An exposed helical leucine sat at the center of this site on a DUF3718 domain-containing protein from Pseudidiomarina, surrounded by aromatic side chains from a 67-residue minibinder. All structures and binding outcomes here were computed, and none was checked by experiment.

Target sequence: MLLLAAIGTLLPITPVSAQALSGTDELALVFCTYVRDNDSNRLRSKLRAERLRMRDIYSSVRCNDSSLIQFALRHKSYDIGRYIASSVEPEDIQASGDYEWARQHQLLDNPIGQVLRARLTQ

Starting binder: ENDYDYDKGYPSRAMLEALANGDPAAKRAYIEALRRRYADDEFLDDDFFDSLEDFDFAAFFRQFLEQ

Modelled complex:
Amino acid sequence: MLLLAAIGTLLPITPVSAQALSGTDELALVFCTYVRDNDSNRLRSKLRAERLRMRDIYSSVRCNDSSLIQFALRHKSYDIGRYIASSVEPEDIQASGDYEWARQHQLLDNPIGQVLRARLTQ
Amino acid sequence: ENDYDYDKGYPSRAMLEALANGDPAAKRAYIEALRRRYADDEFLDDDFFDSLEDFDFAAFFRQFLEQ
Repeated sequence: MLLLAAIGTLLPITPVSAQALSGTDELALVFCTYVRDNDSNRLRSKLRAERLRMRDIYSSVRCNDSSLIQFALRHKSYDIGRYIASSVEPEDIQASGDYEWARQHQLLDNPIGQVLRARLTQ
Repeated sequence: ENDYDYDKGYPSRAMLEALANGDPAAKRAYIEALRRRYADDEFLDDDFFDSLEDFDFAAFFRQFLEQ
């Protein structure tokens, strides 16, 4: 009986792809562009319009093989990077390896690095 | 030319590969497709699309080809 009844529950969400070619990936492109441009206000407004929180999308968005925090560090986007680093779960920051990545690239002496240190000592 | 899938909201495989290789014609076509698809979106305005002219699409789309 997997026939008709099985399809009535939830539309299967395409598995969260690693930046696959769906509309979700274009939303990721939008977020990556805001991070590059240090546009924290547009990021917050777009999240609200999509009814998403930063913690809902952090682990699934990659910007040129970087996490959003790493991408902000590469572009010196300190306003949006501080917002992101304060808004996501410490477990997701740890899973992305953001502190160690920033340390290895000598990118901890900045406002984002300060937030990363604070989140990891908590 | 119209290698963008408006129903699924992303470039075709061929356009993705051209974008990943830094093809300037593919970049222009992709930005035009986004302007058309999101013409009524109040959060994706002309300033946003102008800012995409400098975005590194090659690096962004290359991450999908190395899976």

Every mutation was made in the binder, and each design was built on and compared with the incumbent, the best design up to that point.

## Design 1: F64V

Binder Phe64, in helix 4, rested against target Asp25. With valine, the modelled interface improved. Val64 kept that contact, so a compact nonpolar group may simply have fitted more comfortably than a ring. F64V was carried forward.

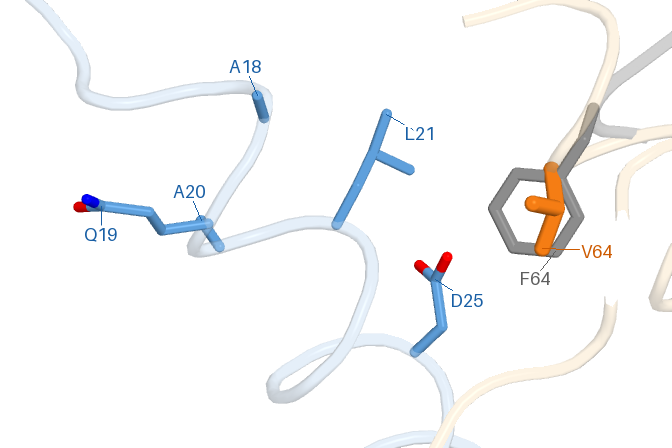
F64V near target Leu21 and Asp25, with the old side chain gray, the new one orange and target residues blue. In every panel, a dashed line is a polar contact in that particular model; the text goes by what most predictions agree on, which may be fewer bonds.

## Design 2: Q63F

Binder Gln63 hydrogen-bonded to the backbone of the target loop at Arg62, Asn64 and Asp65. Phenylalanine was computed to be unfavorable. Its ring lay against the same residues but could not form those bonds, and packing was apparently a poor substitute.

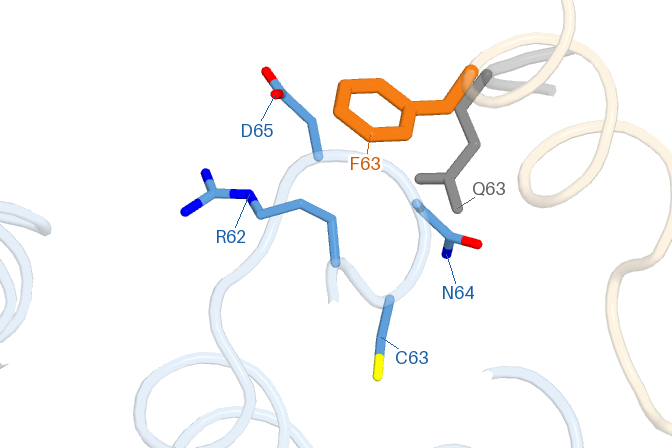
Q63F beside the target loop from Arg62 to Asp65.

## Design 3: D56N

Asp56, in a binder loop, only grazed target Asn64. Predicted binding was greatly reduced with asparagine. Asn56 remained just as peripheral, while binder Phe43 lost contact with target Lys46. These contacts did not explain so large an effect.

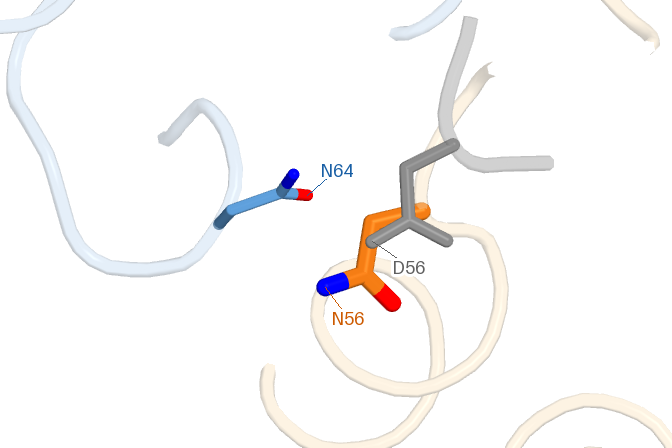
D56N next to target Asn64.

## Design 4: Q63T

Threonine replaced binder Gln63, the hydrogen-bonding partner of the target loop. The modelled interface deteriorated sharply. Thr63 touched only target Asp65 and made none of the backbone bonds, probably because it was too short to reach.

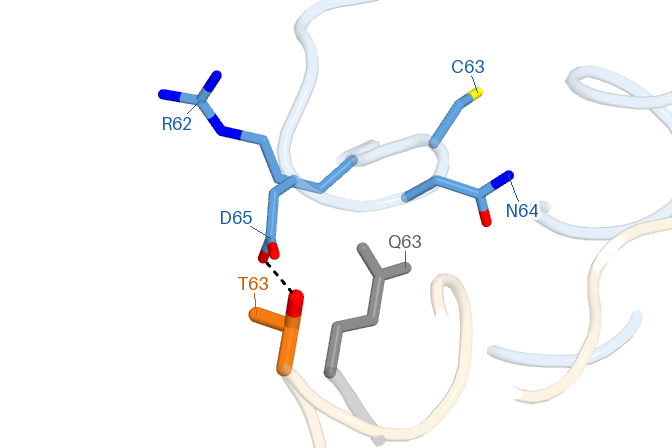
Q63T with target Arg62, Asn64 and Asp65.

## Design 5: Y30R

Binder Tyr30, in helix 2, hydrogen-bonded to target Glu26 and leaned on Leu29, the target's central leucine. The arginine variant was predicted to bind far more weakly. It could not be placed reliably on the target. Although arginine can pair with glutamate, it presumably could not replace the ring's packing and well-positioned hydroxyl.

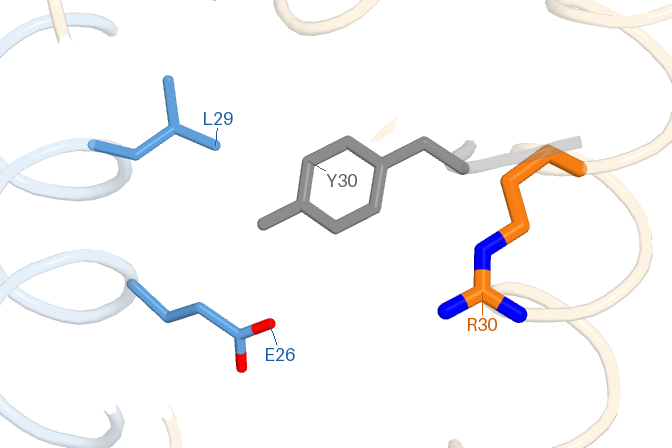
Y30R laid onto the incumbent's pose, with target Glu26 and Leu29.

## Design 6: F60H

In helix 4, binder Phe60 covered target Ala28 and Leu29 and shared a backbone hydrogen bond with target Asn64. Histidine was expected to reduce affinity severely. No dependable binding mode emerged, suggesting that a smaller, polar ring suited this greasy patch poorly.

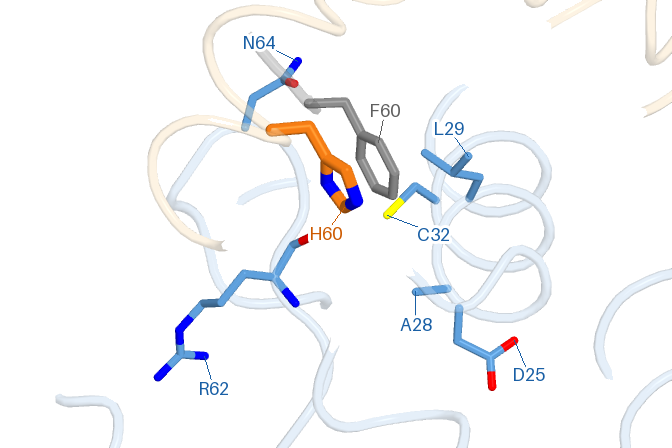
F60H among target Ala28, Leu29 and Asn64.

## Design 7: V64N

Binder Val64, which contacted target Asp25, became asparagine. The change was computed to be strongly unfavorable. Asn64 hardly reached that aspartate, and binder Phe55 lost contact with target Phe71. Together with F64V, this suggested a preference for something both small and nonpolar.

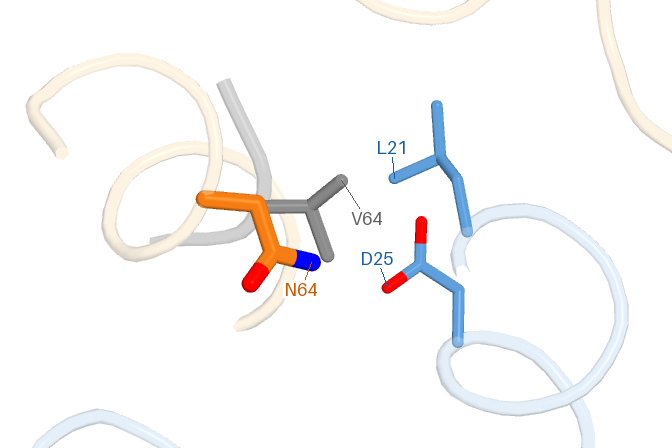
V64N near target Leu21 and Asp25.

## Design 8: F43L

Binder loop residue Phe43 lay across target Ser45, Lys46 and Ala49, with a backbone hydrogen bond to target Tyr34. The leucine variant was predicted to bind more tightly. Leu43 kept everything except the Ala49 contact, and binder Leu16 and Val64 gained contact with target Leu21. A smaller side chain may have let the binder settle differently. This design became the incumbent.

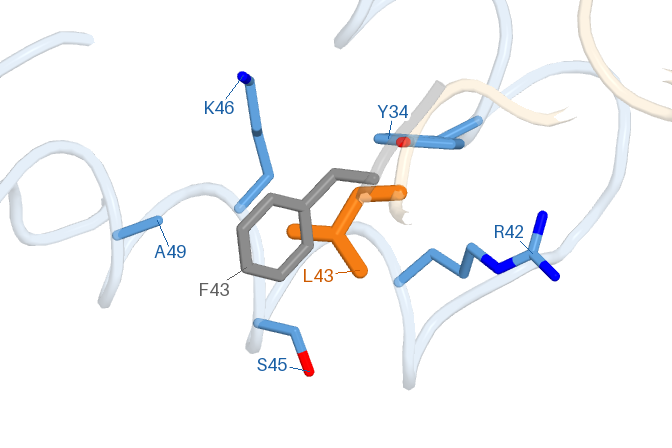
F43L with target Tyr34, Ser45, Lys46 and Ala49.

## Design 9: L52Y

Binder Leu52, in helix 3, sat against target Thr33. With tyrosine, the modelled interface deteriorated markedly. Tyr52 touched both target Leu29 and Thr33, and binder Phe55 also reached that threonine. The added contacts did not explain the loss, though crowding or a buried hydroxyl might.

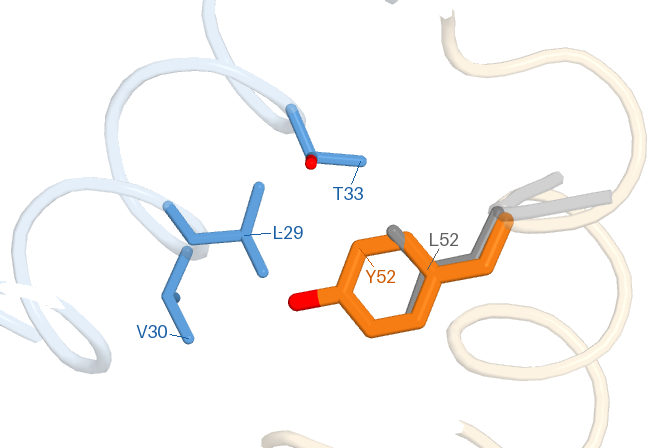
L52Y over target Leu29, Val30 and Thr33.

## Design 10: P11M/D41Y

In the binder's loops, Pro11 touched target Leu21 and Asp41 formed a salt bridge with target Lys46. Predicted binding was reduced by the pair. Met11 found no lasting contact, Tyr41 replaced the salt bridge with a hydrogen bond, and binder Leu16 and Val64 left target Leu21. Losing the charge pair or the leucine's cover could have outweighed packing gained elsewhere, but neither mutation was tested alone.

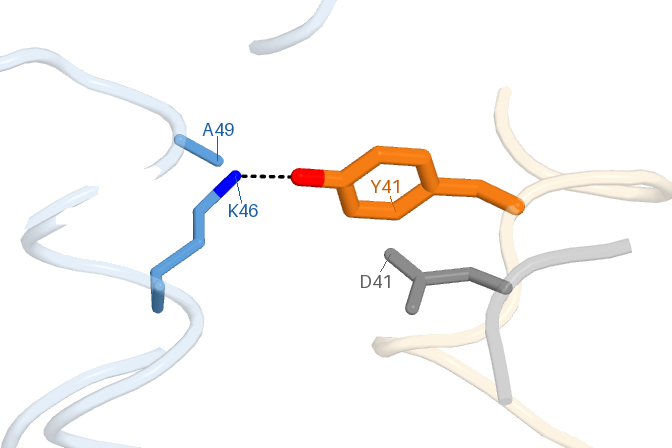
D41Y beside target Lys46 and Ala49.

## Design 11: L43M/F48R

Binder Leu43 contacted target Ser45 and Lys46, while Phe48 in binder helix 3 nestled against target Val30, Thr33 and Tyr34. This combination was computed to be highly unfavorable. Met43 kept its backbone bond but lost target Lys46. Arg48 formed salt bridges with target Asp37 and Asp39, yet left Val30 and Thr33 and approached the target's positive Arg42. Lost packing and repulsion plausibly outweighed the bridges, though either mutation could have contributed.

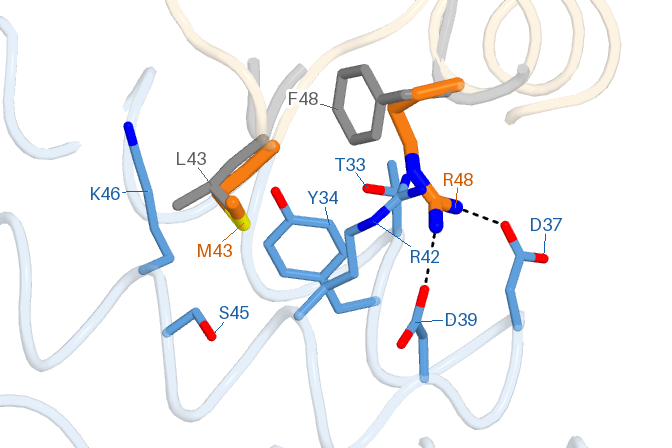
L43M/F48R with target Tyr34, Asp37, Asp39, Arg42 and Ser45.

## Design 12: Y10L/D54S

Binder loop residue Tyr10 touched target Ala20 and Leu21, and Asp54 in binder helix 3 just brushed target Arg36. Together, the mutations were expected to enhance affinity. Leu10 lay against target Leu21 and Ser22, Ser54 hydrogen-bonded to target Arg36, and binder Phe55 gained target Thr33. The benefit could have come from either change, and both were carried forward.

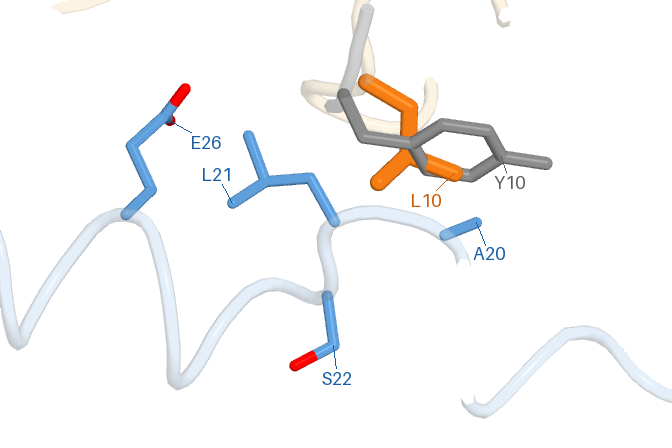
Y10L near target Ala20, Leu21 and Ser22.

## Design 13: F60V

Valine replaced binder Phe60, the ring over target Ala28 and Leu29. Predicted binding was drastically reduced. As with histidine, no trustworthy pose was found. Since valine is nonpolar, the position seemed to need size as well as hydrophobicity.

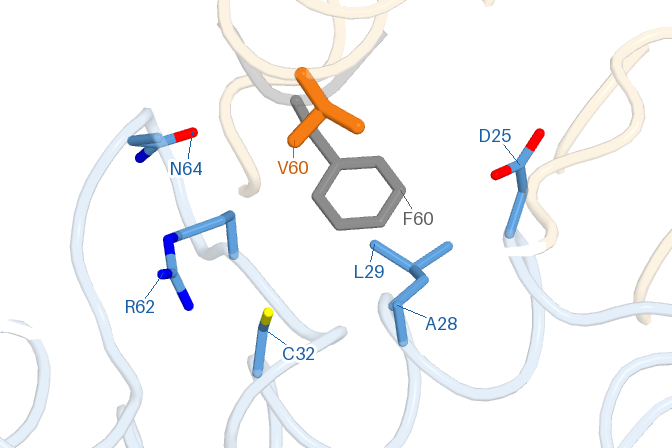
F60V with target Ala28, Leu29 and Asn64.

## Design 14: L10V/R13K

Binder Leu10 contacted target Leu21 and Ser22, whereas Arg13 in binder helix 1 had no consistent target partner. Predicted binding was essentially unchanged, and the incumbent stayed. Val10 only skimmed target Ser22, Lys13 remained unengaged, and binder Phe61 and Val64 lost target Leu21. This edge apparently tolerated looser packing.

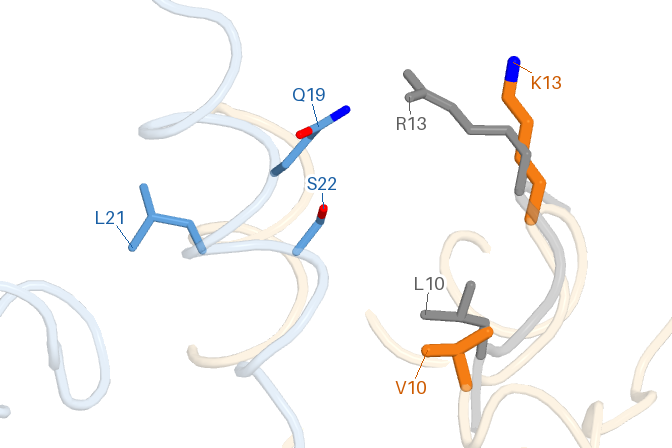
L10V/R13K near target Gln19, Leu21 and Ser22.

## Design 15: L10I/F55M

Binder Leu10 bordered target Leu21 and Ser22, and binder loop residue Phe55 touched target Leu29, Cys32, Thr33, Arg36, Asn64 and Phe71. The pair was computed to be roughly neutral and was not kept. Ile10 retained target Ser22, while Met55 held target Cys32, Thr33, Arg36 and Phe71. Flexible methionine probably filled enough of the ring's space.

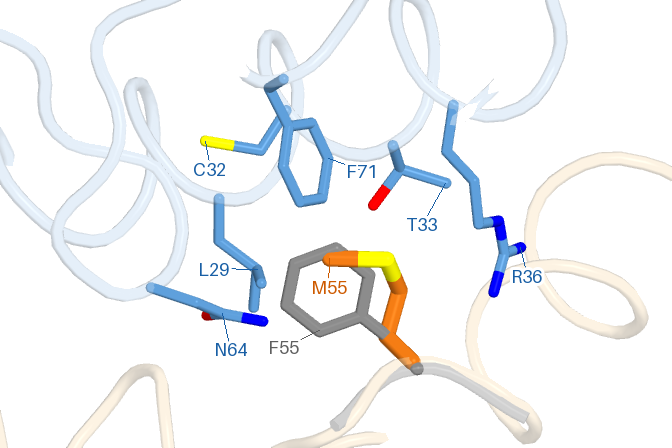
F55M among target Cys32, Thr33, Arg36 and Phe71.

## Design 16: S51T

Binder Ser51, in helix 3, hydrogen-bonded to target Arg36 and Asp37. Threonine left the modelled interface about as good as before, so serine stayed. Thr51 preserved the bonds, and its extra packing against target Asp37 seemed to add little.

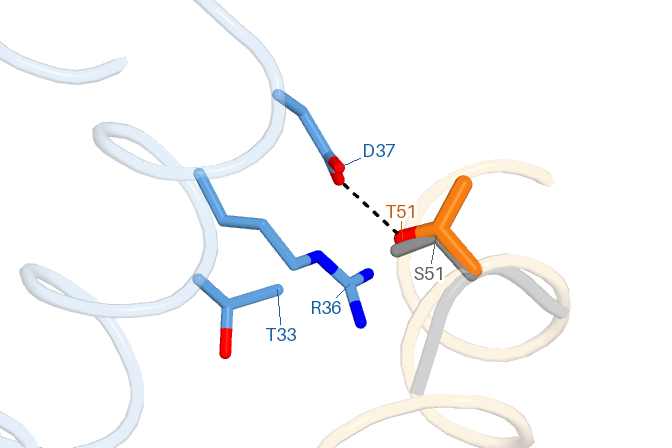
S51T beside target Arg36 and Asp37.

## Design 17: L44R/L65F

Binder loop residue Leu44 rested on target Val30, while Leu65 in binder helix 4 had no regular target contact. The variant was predicted to bind much more weakly. Its placement was too uncertain to assign contacts. Putting a charge against nonpolar valine was a plausible cause, but L65F could not be excluded.

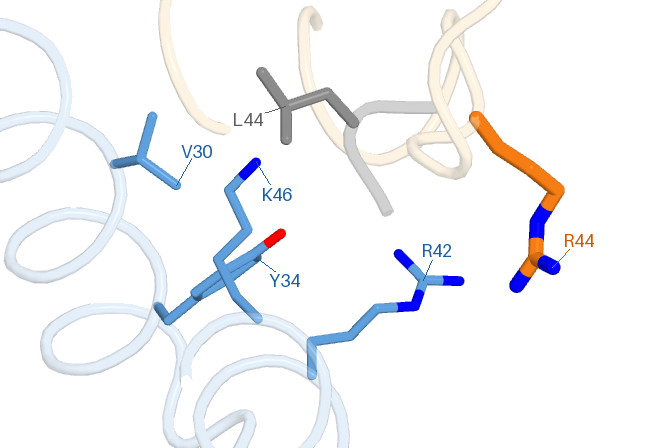
L44R laid onto the incumbent's pose, with target Val30, Tyr34, Arg42 and Lys46.

## The final binder and what the predictions favored

Design 12 was the best overall. It carried Y10L/F43L/D54S/F64V, had a confidently modelled interface, and was predicted to bind far more tightly than the start.

Final binder: ENDYDYDKGLPSRAMLEALANGDPAAKRAYIEALRRRYADDELLDDDFFDSLESFDFAAFFRQVLEQ

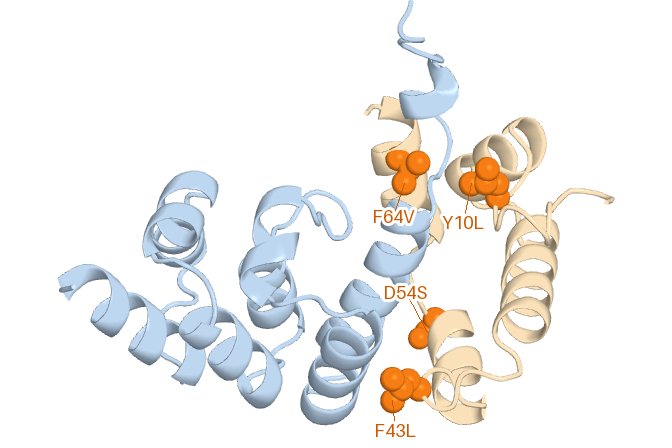
The final complex, with the target pale blue, the binder pale orange and the side chains that differ from the start as orange spheres.

The predictions favored a hydrophobic core along the target helix from Ala28 to Tyr34. On the binder, that meant a large nonpolar ring at 60 and a tyrosine at 30 spanning target Glu26 and Leu29. Leucine beat tyrosine at 52, and paired mutations suggested keeping Leu44 and Phe48. Position 55 accepted methionine as well as phenylalanine, at least alongside L10I.

Around that core, the models preferred polar groups with suitable reach: binder Gln63 for the target loop's backbone, a small hydroxyl at 51 for target Arg36 and Asp37, and, less certainly, binder Ser54 and Asp41 for target Arg36 and Lys46. At the edges, leucine at 43 and valine at 64 outperformed phenylalanine, while position 10 tolerated several branched aliphatic residues.

The predictions argued against shrinking binder Phe60, putting arginine in the core, making position 64 polar, or giving up Gln63's hydrogen bonds. They also favored keeping binder Asp56, for reasons its contacts did not reveal.